Client: The target is a bacterial NAD-dependent epimerase/dehydratase family protein.

Its sequence is: MLGPDYSHSIRLITNMLNGQPGCLNVNSCCVDVRDVADLHLRAMTDPAARGERFLATVGKSMWMIEIAKLLRQHFGKKAGKVSTEVWPDEQVRIASRTNEQLKAVVPLLNYDMNATGEKAERLLGWAPQSREGAIIATAESLFRLGLVSA

The starting minibinder is: MLVPAELPVGENVQVSDMPGFDSPREARDVGRELIAHVRARQPSDIELRAEIEPIFDPASGTYIARVTFTVRPR

A model of the two together, with the target as the first chain:
Amino acid sequence: MLGPDYSHSIRLITNMLNGQPGCLNVNSCCVDVRDVADLHLRAMTDPAARGERFLATVGKSMWMIEIAKLLRQHFGKKAGKVSTEVWPDEQVRIASRTNEQLKAVVPLLNYDMNATGEKAERLLGWAPQSREGAIIATAESLFRLGLVSA
Amino acid sequence: MLVPAELPVGENVQVSDMPGFDSPREARDVGRELIAHVRARQPSDIELRAEIEPIFDPASGTYIARVTFTVRPR
């Protein structure tokens, strides 16, 4: 997945690296599409998959503050614009009255998707790349493509 | 969630939902990428049909990329 991708997860990481001034209480599911493909390939031949539905995500979803700390720790100075200040939900709601991008976020505030890929790992032996690795790879691509600046 | 109709013997249906896309085009693009990765590595003894359905989630204002594979022995 190269080139500009405006999905929420990639847009989230882009905005953080470019200096969005605070972390919101939102979380994201982080998984590499190649690992999702591997899940499907395993499900094709394993009888344990019959009649089952799997969530293709790695570990628990990550809160934005967790992603921010990861980016700063891994990239150091290149991630110097990444804020680790968490904004209270009420301040976000107030700001959303004059910011259309924040209006879309309000329903997601403090909502834990409670999404896990544990079932696929246990039943099918699915062993995806870590959620941290997927985030780091995304940020590396953004730097390489010139979509963010240090 | 779609419930499949009765399947012929040996067929299996697999569904994955990938949430959080800003548009149906983005959901389709990632769905196509997923399908390409699966086809490149699929076992030679199966036939694989693939479908993508972007599903709008009004609660989040975003799209889910639903990819459905129908798998049967060759």

Consultant: All structures and changes in binding here are computed, not measured.

Client: What does L34S do in the binder's first helix?

Consultant: It is predicted to be strongly deleterious. Leucine rests against target V33, V36, A37 and H40, whereas serine hardly reaches them, and the binder shifts. This largely nonpolar patch probably needs more hydrophobic surface than serine offers. The starting design remains the template, the best so far and the basis for the next variant.

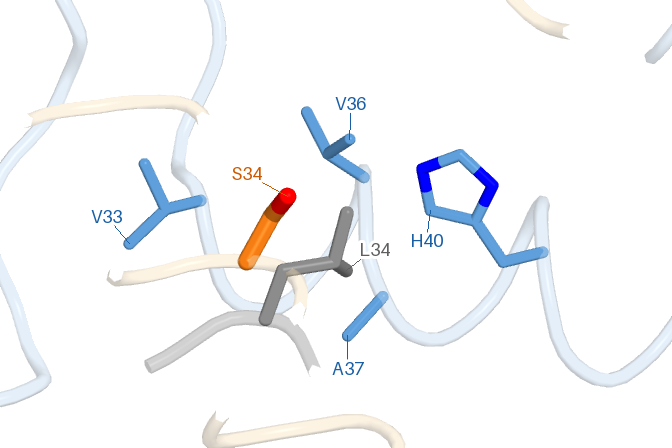
Binder L34S, with the old side chain gray, the new one orange, and target V33, V36, A37 and H40 blue. The close-ups each come from a single predicted structure, whose polar contacts are dashed; the description keeps to bonds found in a majority of the models.

Client: How about V15I, in the second strand?

Consultant: That comes out ahead in the prediction and becomes the template. Like valine, isoleucine only grazes target H40, but the binder settles differently. In its first strand, A5 gains a backbone hydrogen bond with target A56, while E6 and L7 meet target L55 and L39. These indirect gains may outweigh the contacts lost between binder M1 and target R53, and binder D22 and target H8.

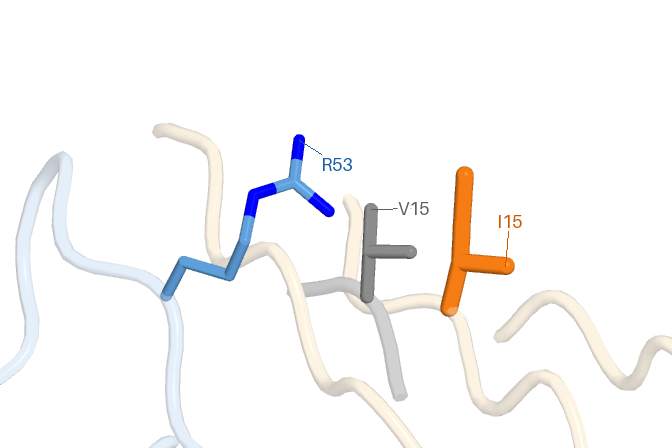
Binder V15I, shown with target R53.

Client: And L2D, in the binder's N-terminal loop?

Consultant: The variant is less likely to bind, by the model, so leucine stays. Aspartate exchanges packing against target M113 for hydrogen bonds to target S9 and S28. Those bonds may not repay the lost hydrophobic contact and the cost of stripping water from a charge.

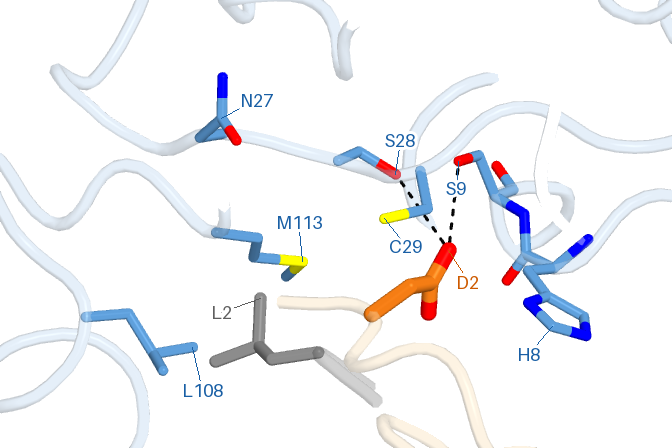
Binder L2D among target S9, N27, S28, C29 and M113.

Client: What about L2F at the same position?

Consultant: It also falls behind the template in the prediction. Phenylalanine gives up target M113 and merely brushes R53. The binder moves, losing its first-strand contacts with target A56, L55 and L39. Hydrophobicity alone seems insufficient here, so leucine's shape may matter too.

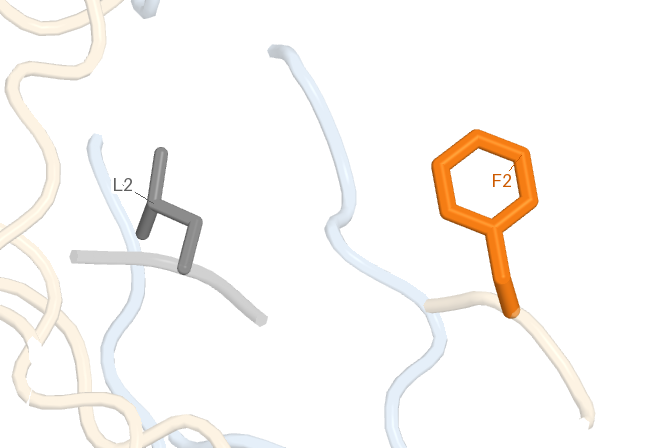
Binder L2F, with the old binder overlaid on the new pose.

Client: What happens with E33F, in the first helix?

Consultant: The mutation is predicted to be deleterious and is dropped. Glutamate lies against target L2 and V33, and phenylalanine keeps only V33. In the altered pose, binder M18 and T62 reach target V36 and L108, but the same first-strand contacts disappear, which may be the greater cost.

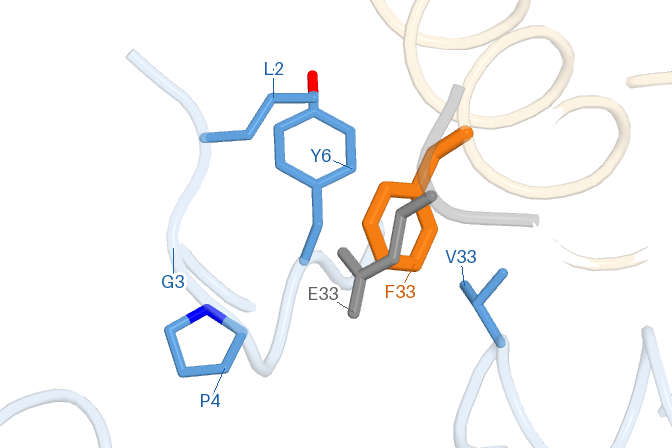
Binder E33F beside target L2, Y6 and V33.

Client: How does M1H fare, at the binder's N-terminus?

Consultant: By the model, it is much less likely to bind, so methionine stays. Methionine only skims target H8, while histidine rests against target Y111. Further away, binder V9 loses its backbone hydrogen bond with target E52, and binder Q14 its packing against target A43. Those losses may contribute, but the local contacts do not explain so large a drop.

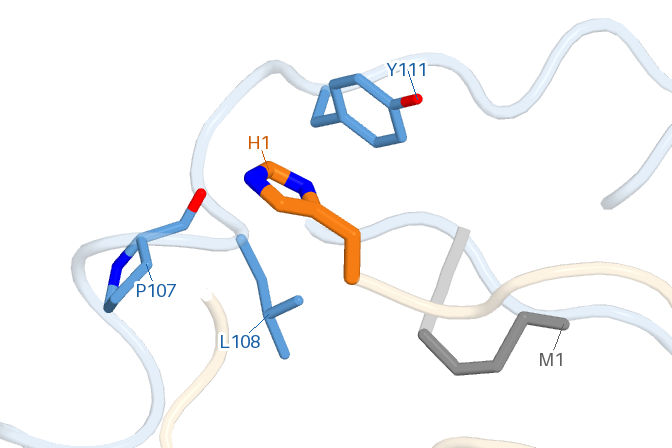
Binder M1H near target P107, L108 and Y111, with the old binder overlaid on the new pose.

Client: What does L34S do now that the template carries V15I?

Consultant: It again comes out far behind in the prediction. The template's leucine still covers target V33, V36, A37 and H40, and with serine the binder cannot be placed reliably. A penalty in both backgrounds suggests that this leucine is an anchor.

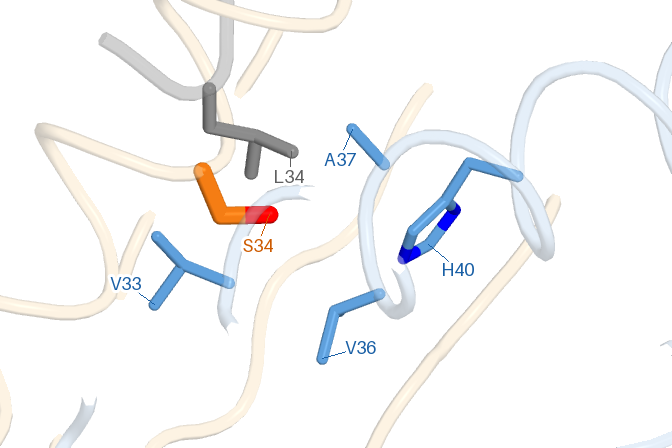
Binder L34S in the V15I background, with target V33, V36, A37 and H40.

Client: And F21L, in the second strand?

Consultant: That is predicted to be neutral, leaving the template unchanged. Phenylalanine touches target S7, whereas leucine finds no lasting partner. Elsewhere, binder V3 gains a backbone hydrogen bond with target V31. Either the ring contributes little or the new bond offsets its loss.

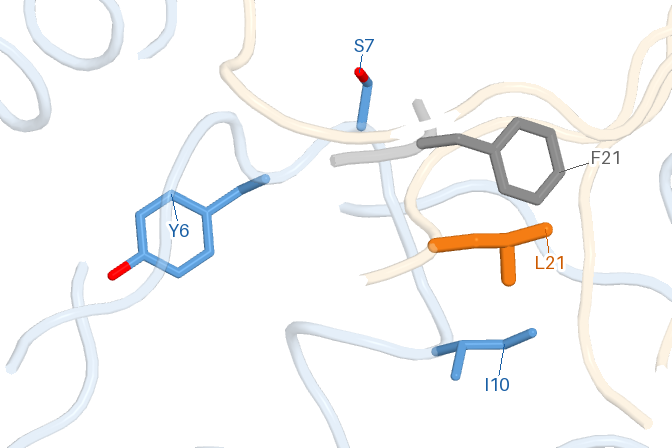
Binder F21L with target Y6, S7 and I10.

Client: What about V38I, in the first helix?

Consultant: The model makes it less likely to bind, and valine is kept. Valine sits against target A37 and L41, while isoleucine meets A37 and H40. The binder repositions, with its M1 and L2 taking over target L55 and L39 from the first strand, which also loses its bond to target A56. One extra carbon may be enough to disturb the fit.

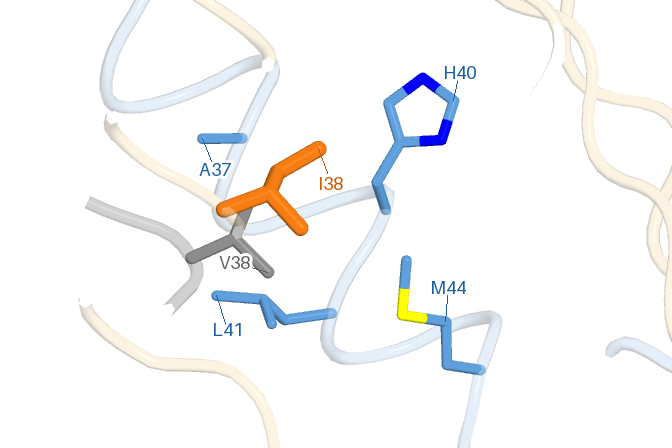
Binder V38I facing target A37, H40, L41 and M44.

Client: And a smaller side chain there, V38A?

Consultant: It is predicted to be strongly deleterious. No dependable bound arrangement emerges, so alanine's contacts are unknown. Removing two methyl groups presumably takes away much of the packing that valine provides against target A37 and L41.

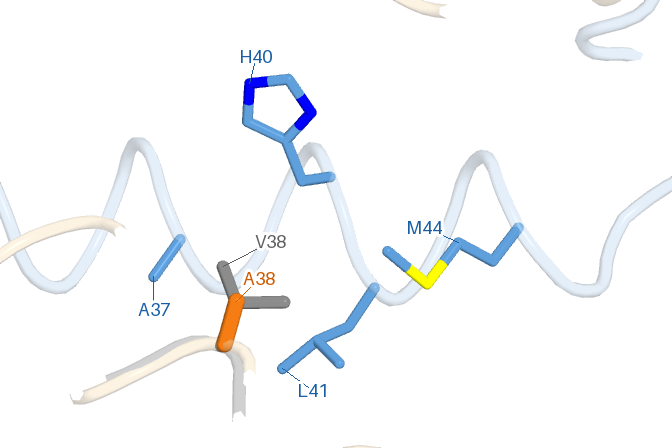
Binder V38A overlaid on the earlier pose, with target A37, H40, L41 and M44.

Client: How does L7I do, in the first strand?

Consultant: This variant is more likely to bind, by the model, and L7I joins V15I in the template. Isoleucine keeps leucine's contacts with target L39 and H40 and its backbone hydrogen bond with F54, and now packs against F54 as well. Side chains that branch near the backbone generally suit strands, which may also help.

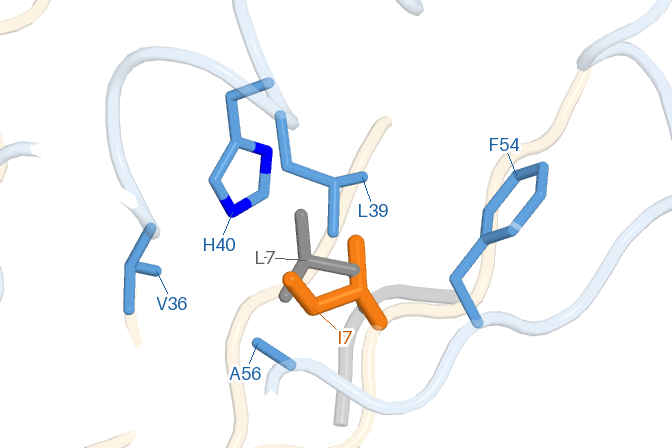
Binder L7I among target V36, L39, H40, F54 and A56.

Client: What does M1R do on this template?

Consultant: It comes out about level in the prediction and is not adopted. The binder's methionine here lies against target N27 and S28, whereas arginine reaches L108. Binder Q14 also picks up target M44. The terminus seems able to settle in several places, although the histidine variant warns that not every replacement is tolerated.

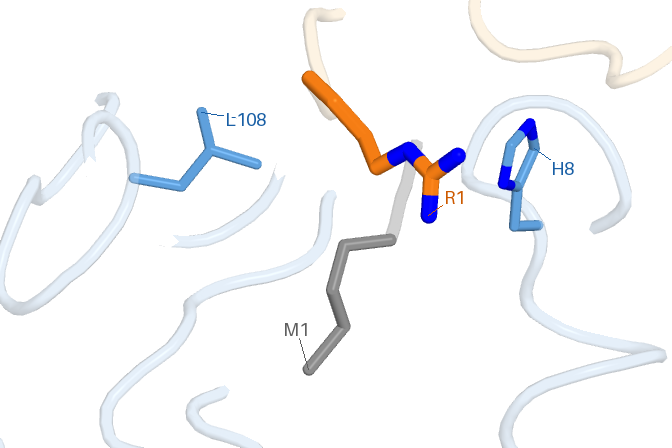
Binder M1R near target H8 and L108, with the old binder overlaid on the new pose.

Client: And A5V, in the first strand?

Consultant: The predicted effect is neutral, so alanine stays. Valine preserves the backbone hydrogen bond with target A56 and adds packing against it. Binder Q14 gains target M44, but binder P4 loses target T57, so the changes may cancel.

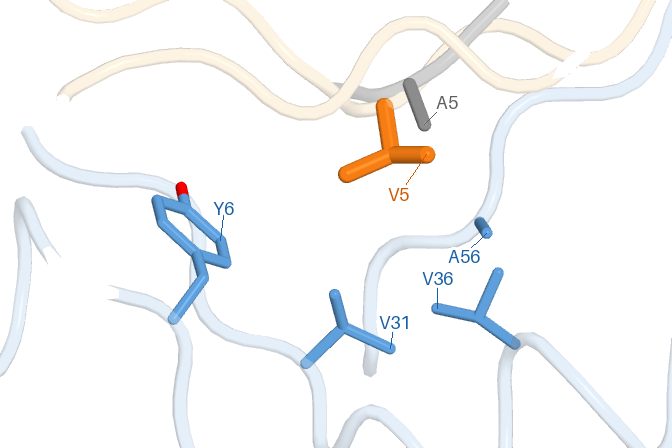
Binder A5V with target Y6, V31, V36 and A56.

Client: What about S16A, in the second strand?

Consultant: By the model, it is about as likely to bind as the template, which stands. Alanine loses serine's hydrogen bond to target H40 but still touches that residue. Meanwhile, binder I7 gains contact with target A56, and binder Q14 with target M44. The serine's bond appears dispensable, or at least replaceable.

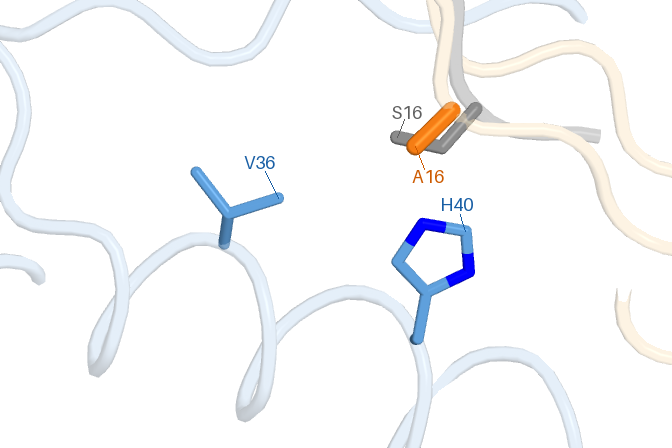
Binder S16A beside target V36 and H40.

Client: How does V38H fare, back in the helix?

Consultant: It lands far behind in the prediction and is discarded. The binder has no trustworthy placement, and a larger, polar ring probably fits poorly where valine meets target A37 and L41. Together with alanine and isoleucine, this suggests a narrow preference for valine's size and shape.

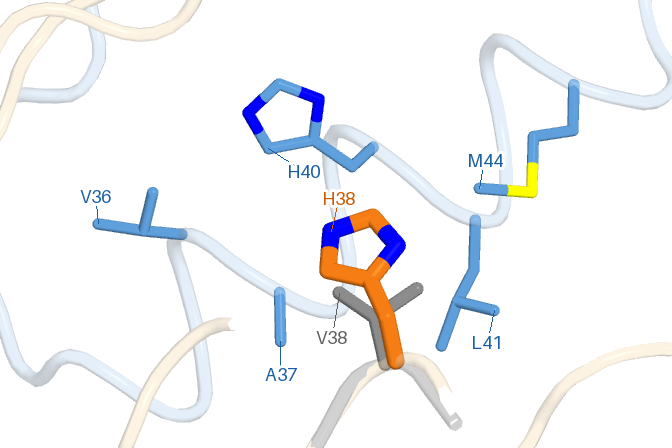
Binder V38H overlaid on the earlier pose, with target A37, H40, L41 and M44.

Client: What happens with P4F, just before the first strand?

Consultant: It is predicted to be beneficial and enters the template. Phenylalanine retains proline's contacts with target C29, T57, M113 and A115, though not L55. Binder M1 gains packing and a backbone hydrogen bond with target V33, and binder L2 meets target C30, while binder S16 loses its packing against target H40. Removing proline's backbone constraint may let the loop lie along the target, though the aromatic ring could also contribute.

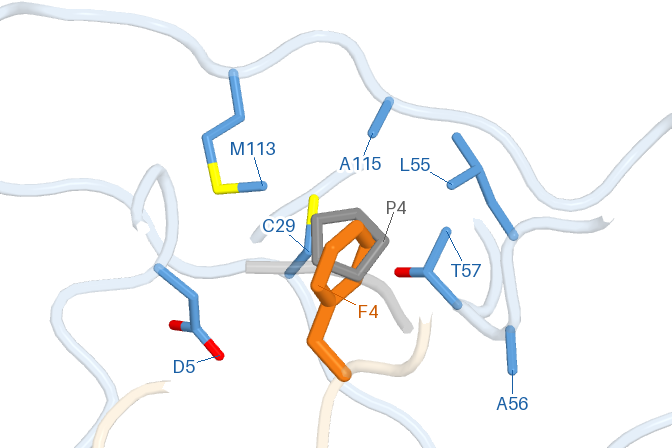
Binder P4F among target C29, L55, T57, M113 and A115.

Client: And L34W, in the first helix?

Consultant: That variant is far less likely to bind, by the model, so leucine remains. Leucine fits against target V33, V36, A37 and H40, but tryptophan yields no reliable complex. It is probably too bulky for a site where serine seems too small and polar.

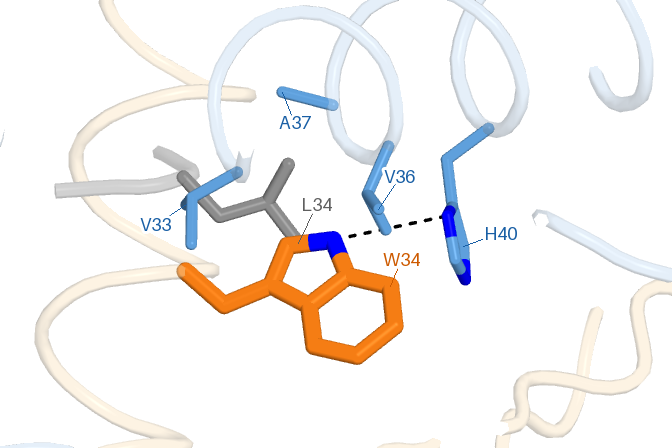
Binder L34W with target V33, V36, A37 and H40.

Client: What does A5R do in the first strand?

Consultant: It comes out behind in the prediction. Alanine nestles against target V36 and bonds to the backbone of A56, while arginine loses both and only grazes F54 and L55. The binder's M1 and L2 also let go of target V33 and C30. Since valine is tolerated on an earlier template, arginine's length or charge is the likely problem.

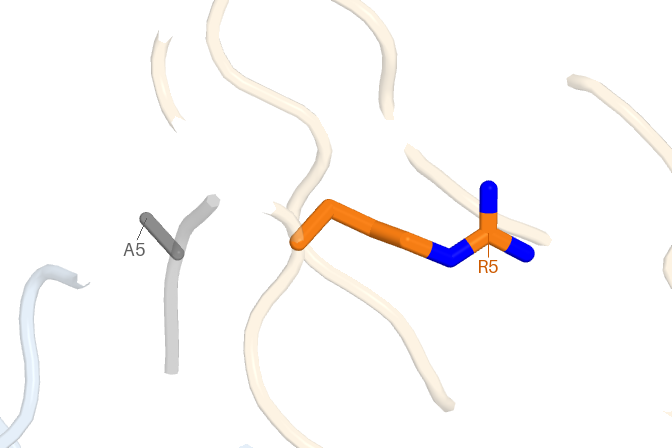
Binder A5R, with the old binder overlaid on the new pose.

Client: Which design is best overall?

Consultant: The template carrying V15I, L7I and P4F, which comes out far ahead of the start in the prediction and has a confidently modelled interface.

Its sequence is: MLVFAEIPVGENVQISDMPGFDSPREARDVGRELIAHVRARQPSDIELRAEIEPIFDPASGTYIARVTFTVRPR

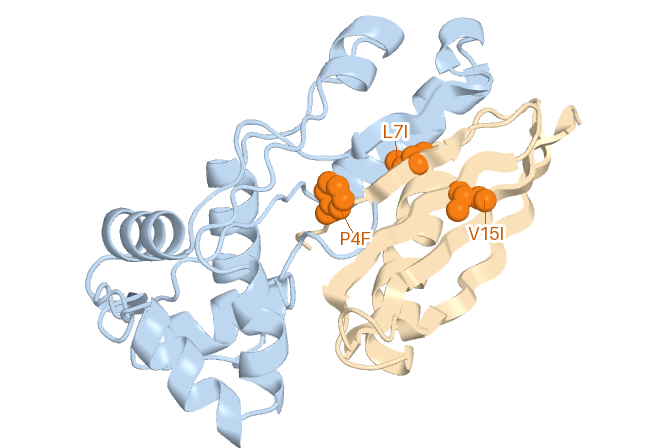
The whole complex, with the target pale blue, the binder pale orange, and the side chains from P4F, L7I and V15I as orange spheres.

Client: So what does this target want from a binder?

Consultant: The predictions favor two main contact regions. One is a binder helix with closely sized aliphatic side chains: leucine at 34 against target V33, V36, A37 and H40, and valine at 38 against target A37.

The other is an extended N-terminal segment, where binder M1, V3, A5, I7 and V9 hydrogen-bond backbone to backbone with the target. Here the predictions favor leucine at 2, phenylalanine at 4, a compact nonpolar residue at 5 and isoleucine at 7, with isoleucine at 15 apparently helping indirectly.

Around these regions, binder D22 and E26 form modelled salt bridges with target R11, and binder R41 with target D38, though no variant tests them. Binder positions 16 and 21 tolerate alanine and leucine, respectively. The predictions argue against resizing 34 or 38 or making them polar, and against histidine at 1, aspartate or phenylalanine at 2, arginine at 5 and phenylalanine at 33. They generally disfavor a new contact that comes at the expense of the first strand's pairing with the target.